# Mutations at the interface of a minibinder and an antibiotic biosynthesis monooxygenase

The binder covers a mostly helical surface of its target, an antibiotic biosynthesis monooxygenase from Microbacteriaceae. A hydrophobic patch lies at the centre, flanked by acidic side chains and by a loop that leads into a strand. The binder is a 94-residue miniprotein. All structures and binding outcomes here are computational predictions, and none has been measured.

Target sequence: MTTEHLIVVAIATAQAGREAELKSRLEGVATASWDEPGVVSYAVHDLRDAPGSFMMVEVYASQKAFDAHLETPHVTALIADLGSLVEGELVVHQGVATDFSHGPKGVL

Starting binder: SSLEKIKKALESIAKILINLLKYFSPWDYERFAEIALRIFRRFLEAIKEHHHHHGHDDDDEDEEDLEIIAIKTFEKMMKKIEKIFEKRRRRRRQ

Folding the sequences together gives this model.
Amino acid sequence: MTTEHLIVVAIATAQAGREAELKSRLEGVATASWDEPGVVSYAVHDLRDAPGSFMMVEVYASQKAFDAHLETPHVTALIADLGSLVEGELVVHQGVATDFSHGPKGVL
Amino acid sequence: SSLEKIKKALESIAKILINLLKYFSPWDYERFAEIALRIFRRFLEAIKEHHHHHGHDDDDEDEEDLEIIAIKTFEKMMKKIEKIFEKRRRRRRQ
């Protein structure tokens, strides 16, 4: 029996004048996250209707994999700087697939 | 200095922990605390490795005192955070 993937969607809005810096930092976290065995994917998106906002779609093999991710140097370094990079608060949602029969296009 | 490095580390840890709160439900304090402790230990380990490469025996005495202060400061942080989780649980029930 496989553990269910944990999906995390996070939206970060850059402070004025910090848009390029935030994007670069998020892309650095994504790159480092790809080396984590528990990260299935980590993808950074421009938010199309809000320039300067970025949407991360993250897939973790398990809750333990997500907990391990939060402890890493690449995540903790970014998180320590959020107050100077991000306007307001990070928007974060976590979810697991519903329990119906997912086809290949319904699985992350 | 060692004091300045520990002070900076504690400030970074406080920022990290406050920002991590949004990843945890109000009922997940124990999971949060385990992660927080591992982050804290990593910061202390990094400071000890740097100090070891540069220090003498008298620096070791100061390091032990500073480590005790850091641990007590971290414990105070965690008590405050635990109360935040308790407050959030009360709000969700109402």
């Amino acid at each position: 029996m496989t553990t269910e993937h944990l999906i995390v969607v996070a939206i970060a809005t850059a402070q004025a004048g910090r848009e390029a810096e935030l994007k670069s930092r998020l892309e650095g976290v994504a790159t480092a996250s790809w080396d984590e065995p528990g990260v299935v994917s980590y993808a950074v998106h421009d938010l199309r209707d809000a320039p300067g906002s970025f949407m991360m779609v993250e897939v973790y093999a398990s809750q333990k994999a997500f907990d391990a991710h939060l402890e890493t140097p690449h995540v903790t370094a970014l998180i320590a700087d959020l107050g100077s990079l991000v306007e307001g608060e990070l928007v974060v949602h976590q979810g697991v697939a519903t329990d119906f029969s997912h086809g290949p296009k319904g699985v992350l | 200095s060692s004091l300045e490095k520990i002070k900076k580390a504690l400030e970074s840890i406080a920022k990290i922990l406050i920002n991590l709160l949004k990843y945890f439900s109000p009922w997940d304090y124990e999971r949060f605390a385990e992660i927080a402790l591992r982050i804290f230990r990593r910061f202390l380990e990094a400071i000890k490795e740097h100090h070891h490469h540069h220090g003498h025996d008298d620096d070791d005495e100061d390091e032990e005192d500073l480590e005790i202060i850091a641990i007590k400061t971290f414990e105070k942080m965690m008590k405050k955070i635990e109360k935040i989780f308790e407050k959030r649980r009360r709000r969700r029930r109402q």

On the binder's first helix and the following loop, Ile16, Leu20, Tyr23 and Phe24 cover the patch around target Leu70 and Ile79. On its second helix, Arg31 and Arg38 form salt bridges with target Asp67 and Glu71. Each round mutates the parent sequence, meaning the best design so far, and is judged against it.

## The central patch and its acidic rim

Round 1 tests I39F on the second helix, where binder Ile39 rests against target Glu71 and Thr76. Computed binding goes down sharply. The variant cannot be placed reliably on the target, possibly because the site has no room for an aromatic ring.

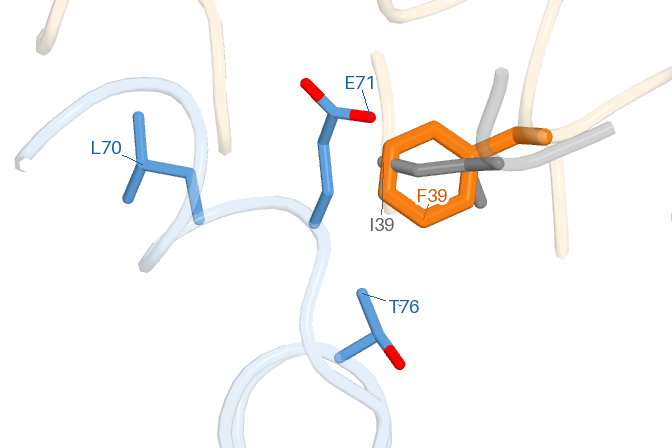
I39F near target Leu70, Glu71 and Thr76, with the old side chain in gray, the new one in orange and target residues in blue. Only one of the repeated predictions is pictured each time, with dashes for its possible hydrogen bonds; only those that persist from model to model count as bonds in the text.

In round 2, F24L replaces the loop phenylalanine that lies against target Leu70, and computed binding goes down. The leucine only grazes target Gln63, Asp67 and Leu70. The binder shifts, and its Asn19 loses a hydrogen bond to the backbone of target Ile79. The broader ring probably helps hold this end in place.

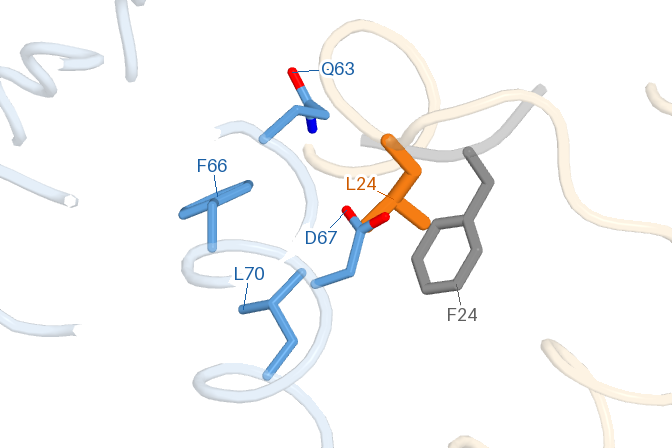
F24L with target Gln63, Phe66, Asp67 and Leu70, the old binder overlaid on the new pose.

Binder Ile35 sits against target Asp67 and Glu71, and round 3 introduces I35M. The result is a large drop in computed binding. Methionine reaches target Leu70 instead, and the binder moves, pulling its Ile16 away from target Thr76 and Ala80. A longer side chain seems to fit poorly at position 35.

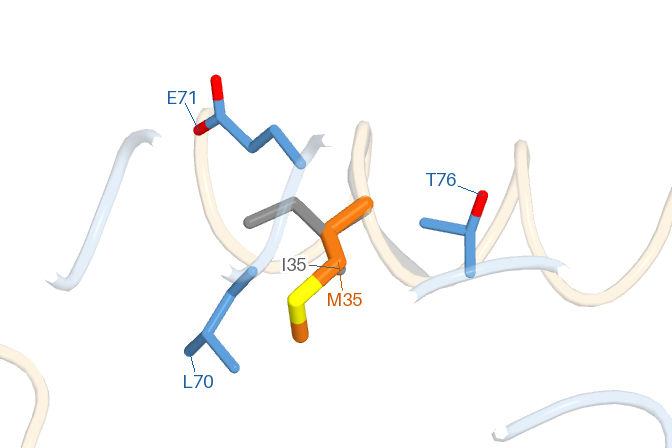
I35M with target Leu70, Glu71 and Thr76, the old binder overlaid on the new pose.

Round 4, R31Q, removes an arginine that contacts target Gln63 and pairs with target Asp67. Computed binding falls steeply, and no dependable arrangement of the complex emerges. Glutamine is shorter and neutral, so loss of the salt bridge is a likely cause.

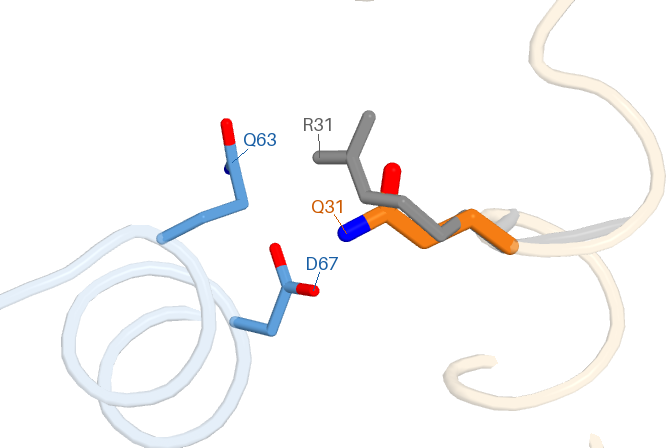
R31Q with target Gln63 and Asp67, the variant overlaid on the earlier design's pose.

Round 5 returns to the isoleucine beside target Asp67 and Glu71 with I35V. Computed binding goes up, and the mutation enters the parent sequence. Valine keeps both contacts with one carbon fewer. Together with the methionine result, this suggests that a compact, β-branched residue suits the space between the helices.

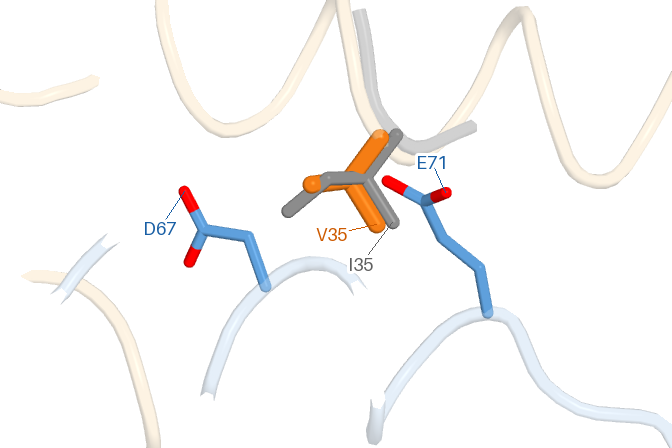
I35V beside target Asp67 and Glu71.

## Around the target helix bearing Thr76 and Ile79

In round 6, K15R changes a first-helix lysine that only brushes target Ala80 in the current parent. Computed binding is essentially unchanged, so lysine stays. Arginine forms a hydrogen bond to the backbone of that alanine, but at the edge of the interface such a bond may offer little over one to water.

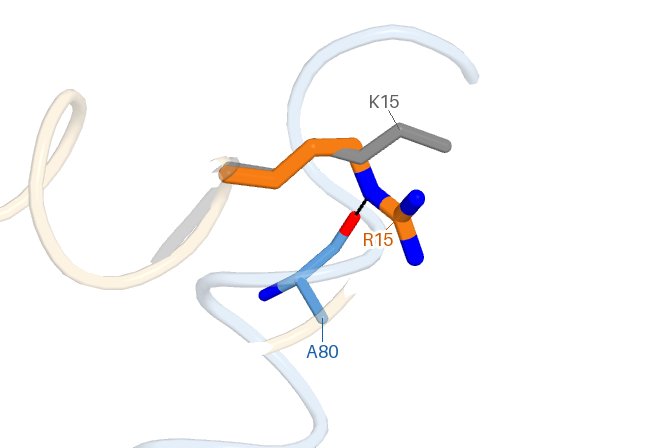
K15R beside target Ala80.

Round 7 applies I16L to a residue nestled among target Thr76, Ile79 and Ala80. This lowers computed binding. Leucine meets target Ile79 and Leu90 in a shifted pose, and binder Asn19 trades its hydrogen bond to the backbone of target Ile79 for one to target Val92. Since the two side chains are isomers, shape probably accounts for the difference.

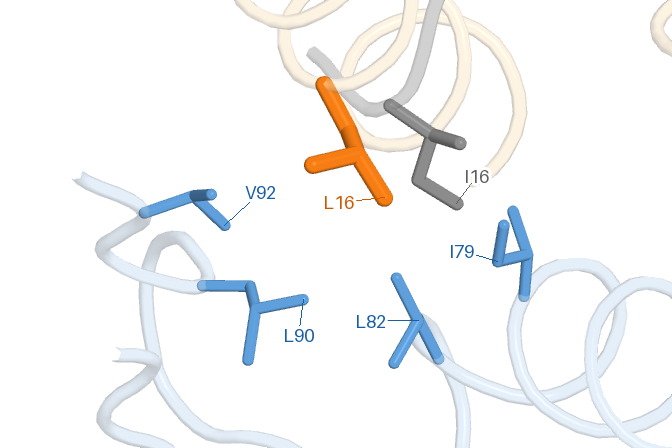
I16L with target Ile79, Leu82, Leu90 and Val92, the old binder overlaid on the new pose.

With I39T, round 8 puts a smaller, polar residue where isoleucine touches target Glu71 and Thr76. Computed binding goes down. The binder slides, bringing its Thr39 against target Ile79 and Ala80. Threonine keeps the β-branch but may offer too little nonpolar surface to hold the original alignment.

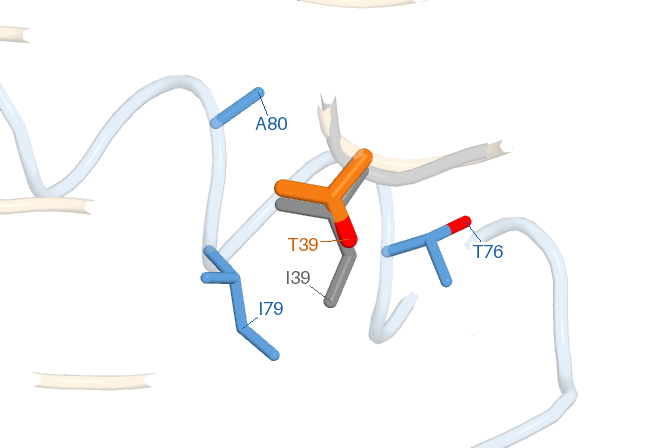
I39T with target Thr76, Ile79 and Ala80, the old binder overlaid on the new pose.

Round 9 tests L20F, enlarging a binder leucine that contacts target Leu70. Computed binding drops a long way, and the binder's placement becomes uncertain. This parent sequence apparently accommodates the ring poorly, though there are no reliable contacts to show why.

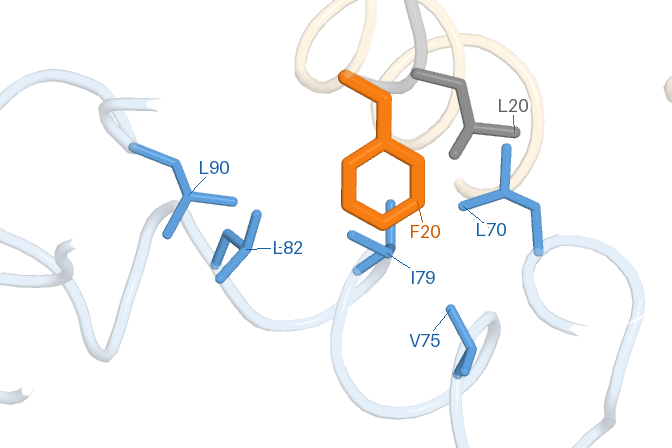
L20F with target Leu70, Val75, Ile79, Leu82 and Leu90, the variant overlaid on the earlier design's pose.

Binder Arg42 lies against target Pro73 and hydrogen-bonds to target Thr76 and the backbone of Glu71. Round 10 shortens it with R42T, and computed binding declines. Threonine makes no lasting contact with the target, presumably because it cannot span the gap.

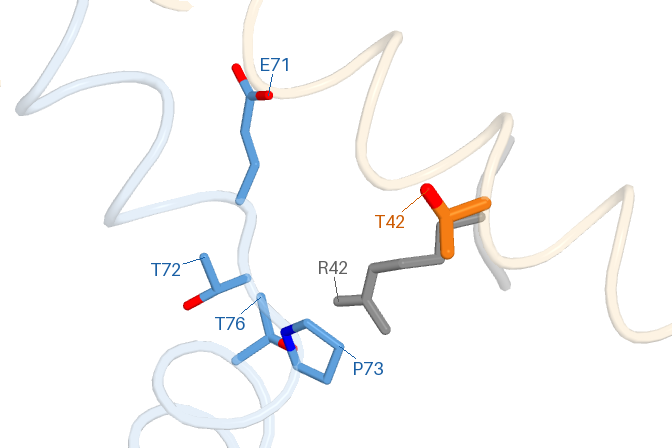
R42T with target Glu71, Thr72, Pro73 and Thr76.

Round 11 repeats I39F at the contact with target Glu71 and Thr76, now with the smaller Val35 one turn away on the binder. Once more computed binding goes down sharply, with no reliable pose. Position 39 appears to need a nonpolar side chain of intermediate size.

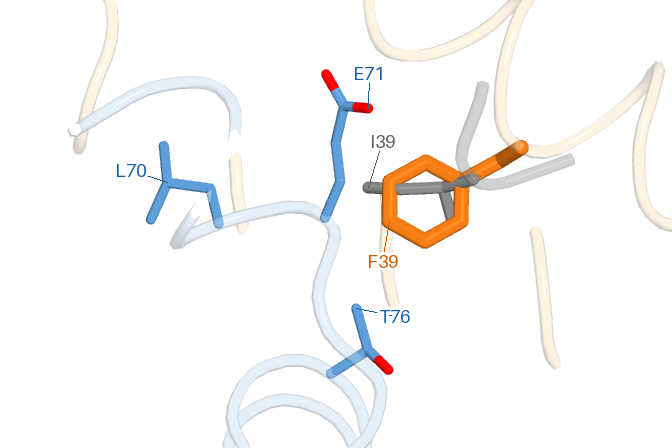
I39F near target Leu70, Glu71 and Thr76.

## The end of the binder's first helix

In round 12, Y23N replaces a tyrosine that touches target Phe66, Leu70 and Val92 and whose backbone hydrogen-bonds to target Gln94. The loss in computed binding is large. Asparagine finds no steady partner and the binder shifts, suggesting that the ring anchors it between the target's helix and strand.

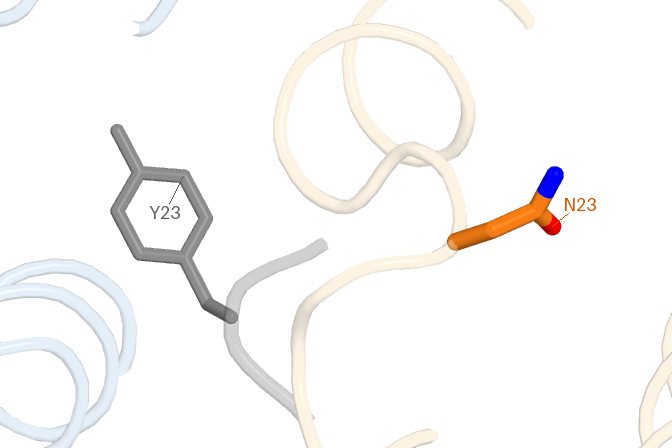
Y23N, with the old binder overlaid on the new pose and no target residue near enough to draw.

Round 13 retests F24L, at the contact with target Leu70, in the parent carrying Val35. Computed binding goes down, this time steeply. Leucine reaches target Phe66 and Leu70, but in the altered pose binder Tyr23 loses both, and a new hydrogen bond from binder Trp27 to target Asp67 does not compensate. Phe24 may serve partly to keep its neighbours seated.

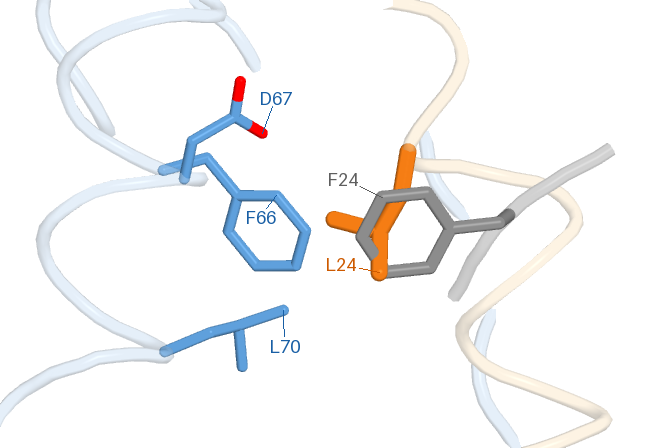
F24L with target Phe66, Asp67 and Leu70.

Round 14 makes K22N at a lysine that leans on target Leu90. Computed binding rises, and the mutation joins I35V in the parent sequence. Asparagine only skims target Glu89, but binder Tyr23 gains a contact with target Ile79. The benefit may be indirect, with the shorter neighbour letting the tyrosine settle further into the patch.

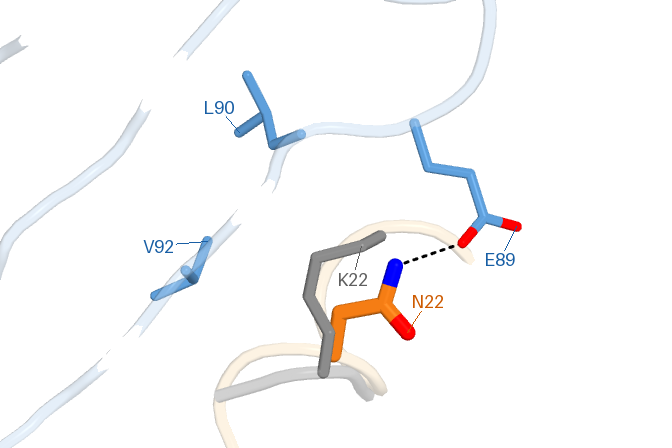
K22N with target Glu89, Leu90 and Val92.

## The periphery and the hydrophobic face

Round 15 introduces A46E on the second helix, where alanine has no steady contact with the target. Computed binding goes up, and this mutation is also carried forward. Glutamate has no steady target partner either, so the contacts do not explain the gain. One untested possibility is that it steadies binder Arg42, a helical turn away.

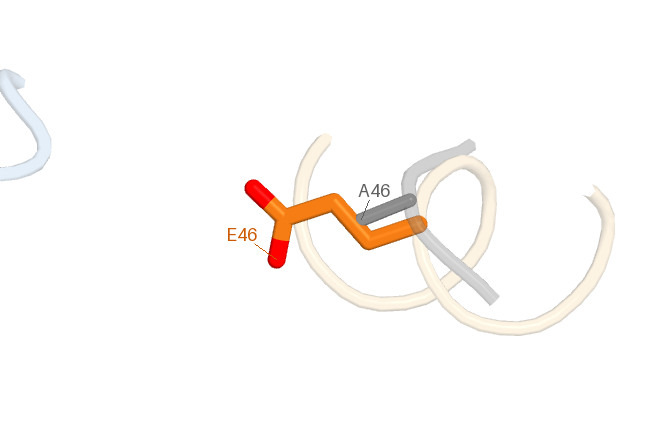
A46E, with no target residue near enough to draw.

Round 16 tries L20F in the parent that now includes K22N+A46E, where binder Leu20 touches target Leu70 and Ile79. Computed binding holds about level, and leucine is retained. The ring keeps both contacts and adds target Val75, while binder Tyr23 loses target Ile79, changes that may cancel. The contrast with round 9 suggests that tolerance of the ring depends on the surrounding sequence, although neither intervening mutation can be singled out.

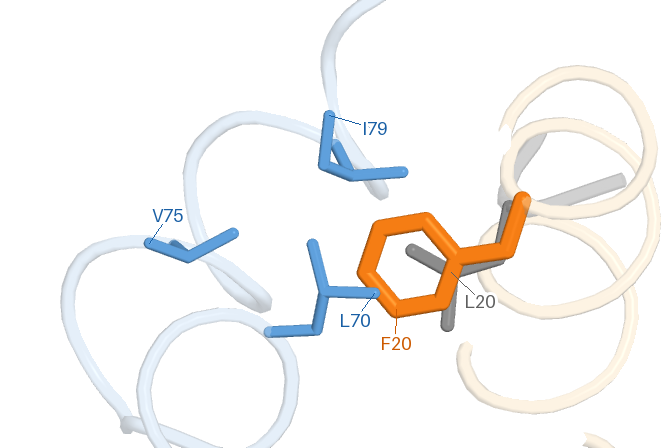
L20F with target Leu70, Val75 and Ile79.

In round 17, N22K restores lysine where asparagine lightly touches target Glu89, Leu90 and Val92. Computed binding falls. Lysine forms a salt bridge with target Glu89 and rests on Leu90, yet binder Tyr23 loses its contact with target Ile79. This mirrors round 14 and suggests that the tyrosine's seating matters more than the added charge pair.

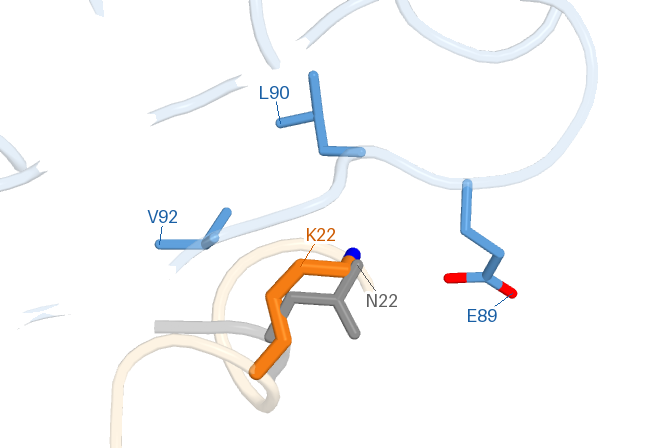
N22K with target Glu89, Leu90 and Val92.

Round 18 tests I16W at the isoleucine lying against target Thr76, Ile79 and Ala80. Computed binding goes down by a wide margin. Tryptophan keeps the first two contacts but not the third, while binder Leu20 loses target Ile79 and binder Arg42 loses target Pro73. The bulky indole probably disturbs the fit of both binder helices.

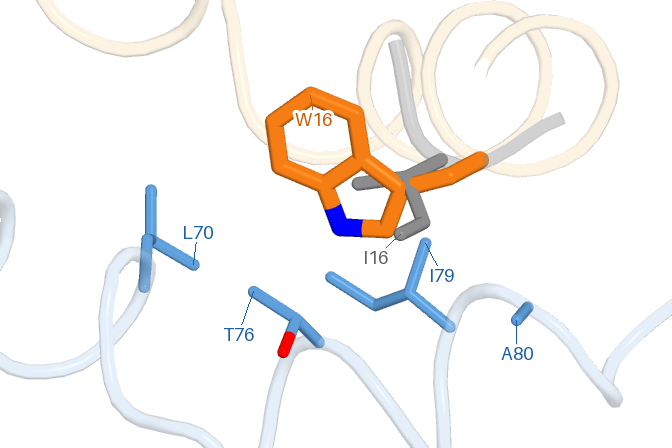
I16W with target Leu70, Thr76, Ile79 and Ala80.

## The interface as a whole

The best design is I35V+K22N+A46E. Its computed binding is far above that of the starting binder, and its interface is predicted with confidence.

Final binder: SSLEKIKKALESIAKILINLLNYFSPWDYERFAEVALRIFRRFLEEIKEHHHHHGHDDDDEDEEDLEIIAIKTFEKMMKKIEKIFEKRRRRRRQ

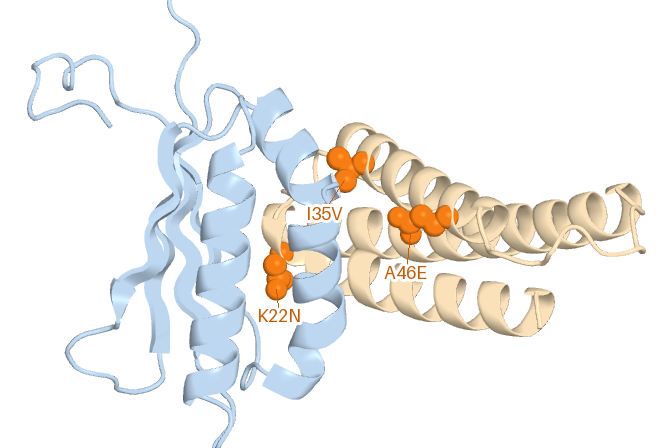
The whole final complex, with the target in pale blue, the binder in pale orange and the side chains of I35V+K22N+A46E as orange spheres.

The predictions favor a binder that covers target Leu70 and Ile79 with closely fitted hydrophobic side chains: isoleucine at binder position 16, leucine at 20, and aromatic rings at 23 and 24. Phenylalanine at 20 is tolerated in only one of two backgrounds. Binder Asn19, never mutated here, adds a hydrogen bond to the target backbone, and asparagine is preferred to lysine at 22.

On the second helix, the predictions favor arginine at 31 to pair with target Asp67, and at 42 to reach target Thr76 and the Glu71 backbone. Binder Arg38, also unmutated, keeps its salt bridge to target Glu71. Among these arginines, compact valine at 35 and isoleucine at 39 fare best, and glutamate is favored over alanine at 46, outside the contact surface. The changes to avoid are added length or bulk at 16, 35 and 39, leucine at 16 or 24, and shorter polar residues at 23, 31, 39 and 42.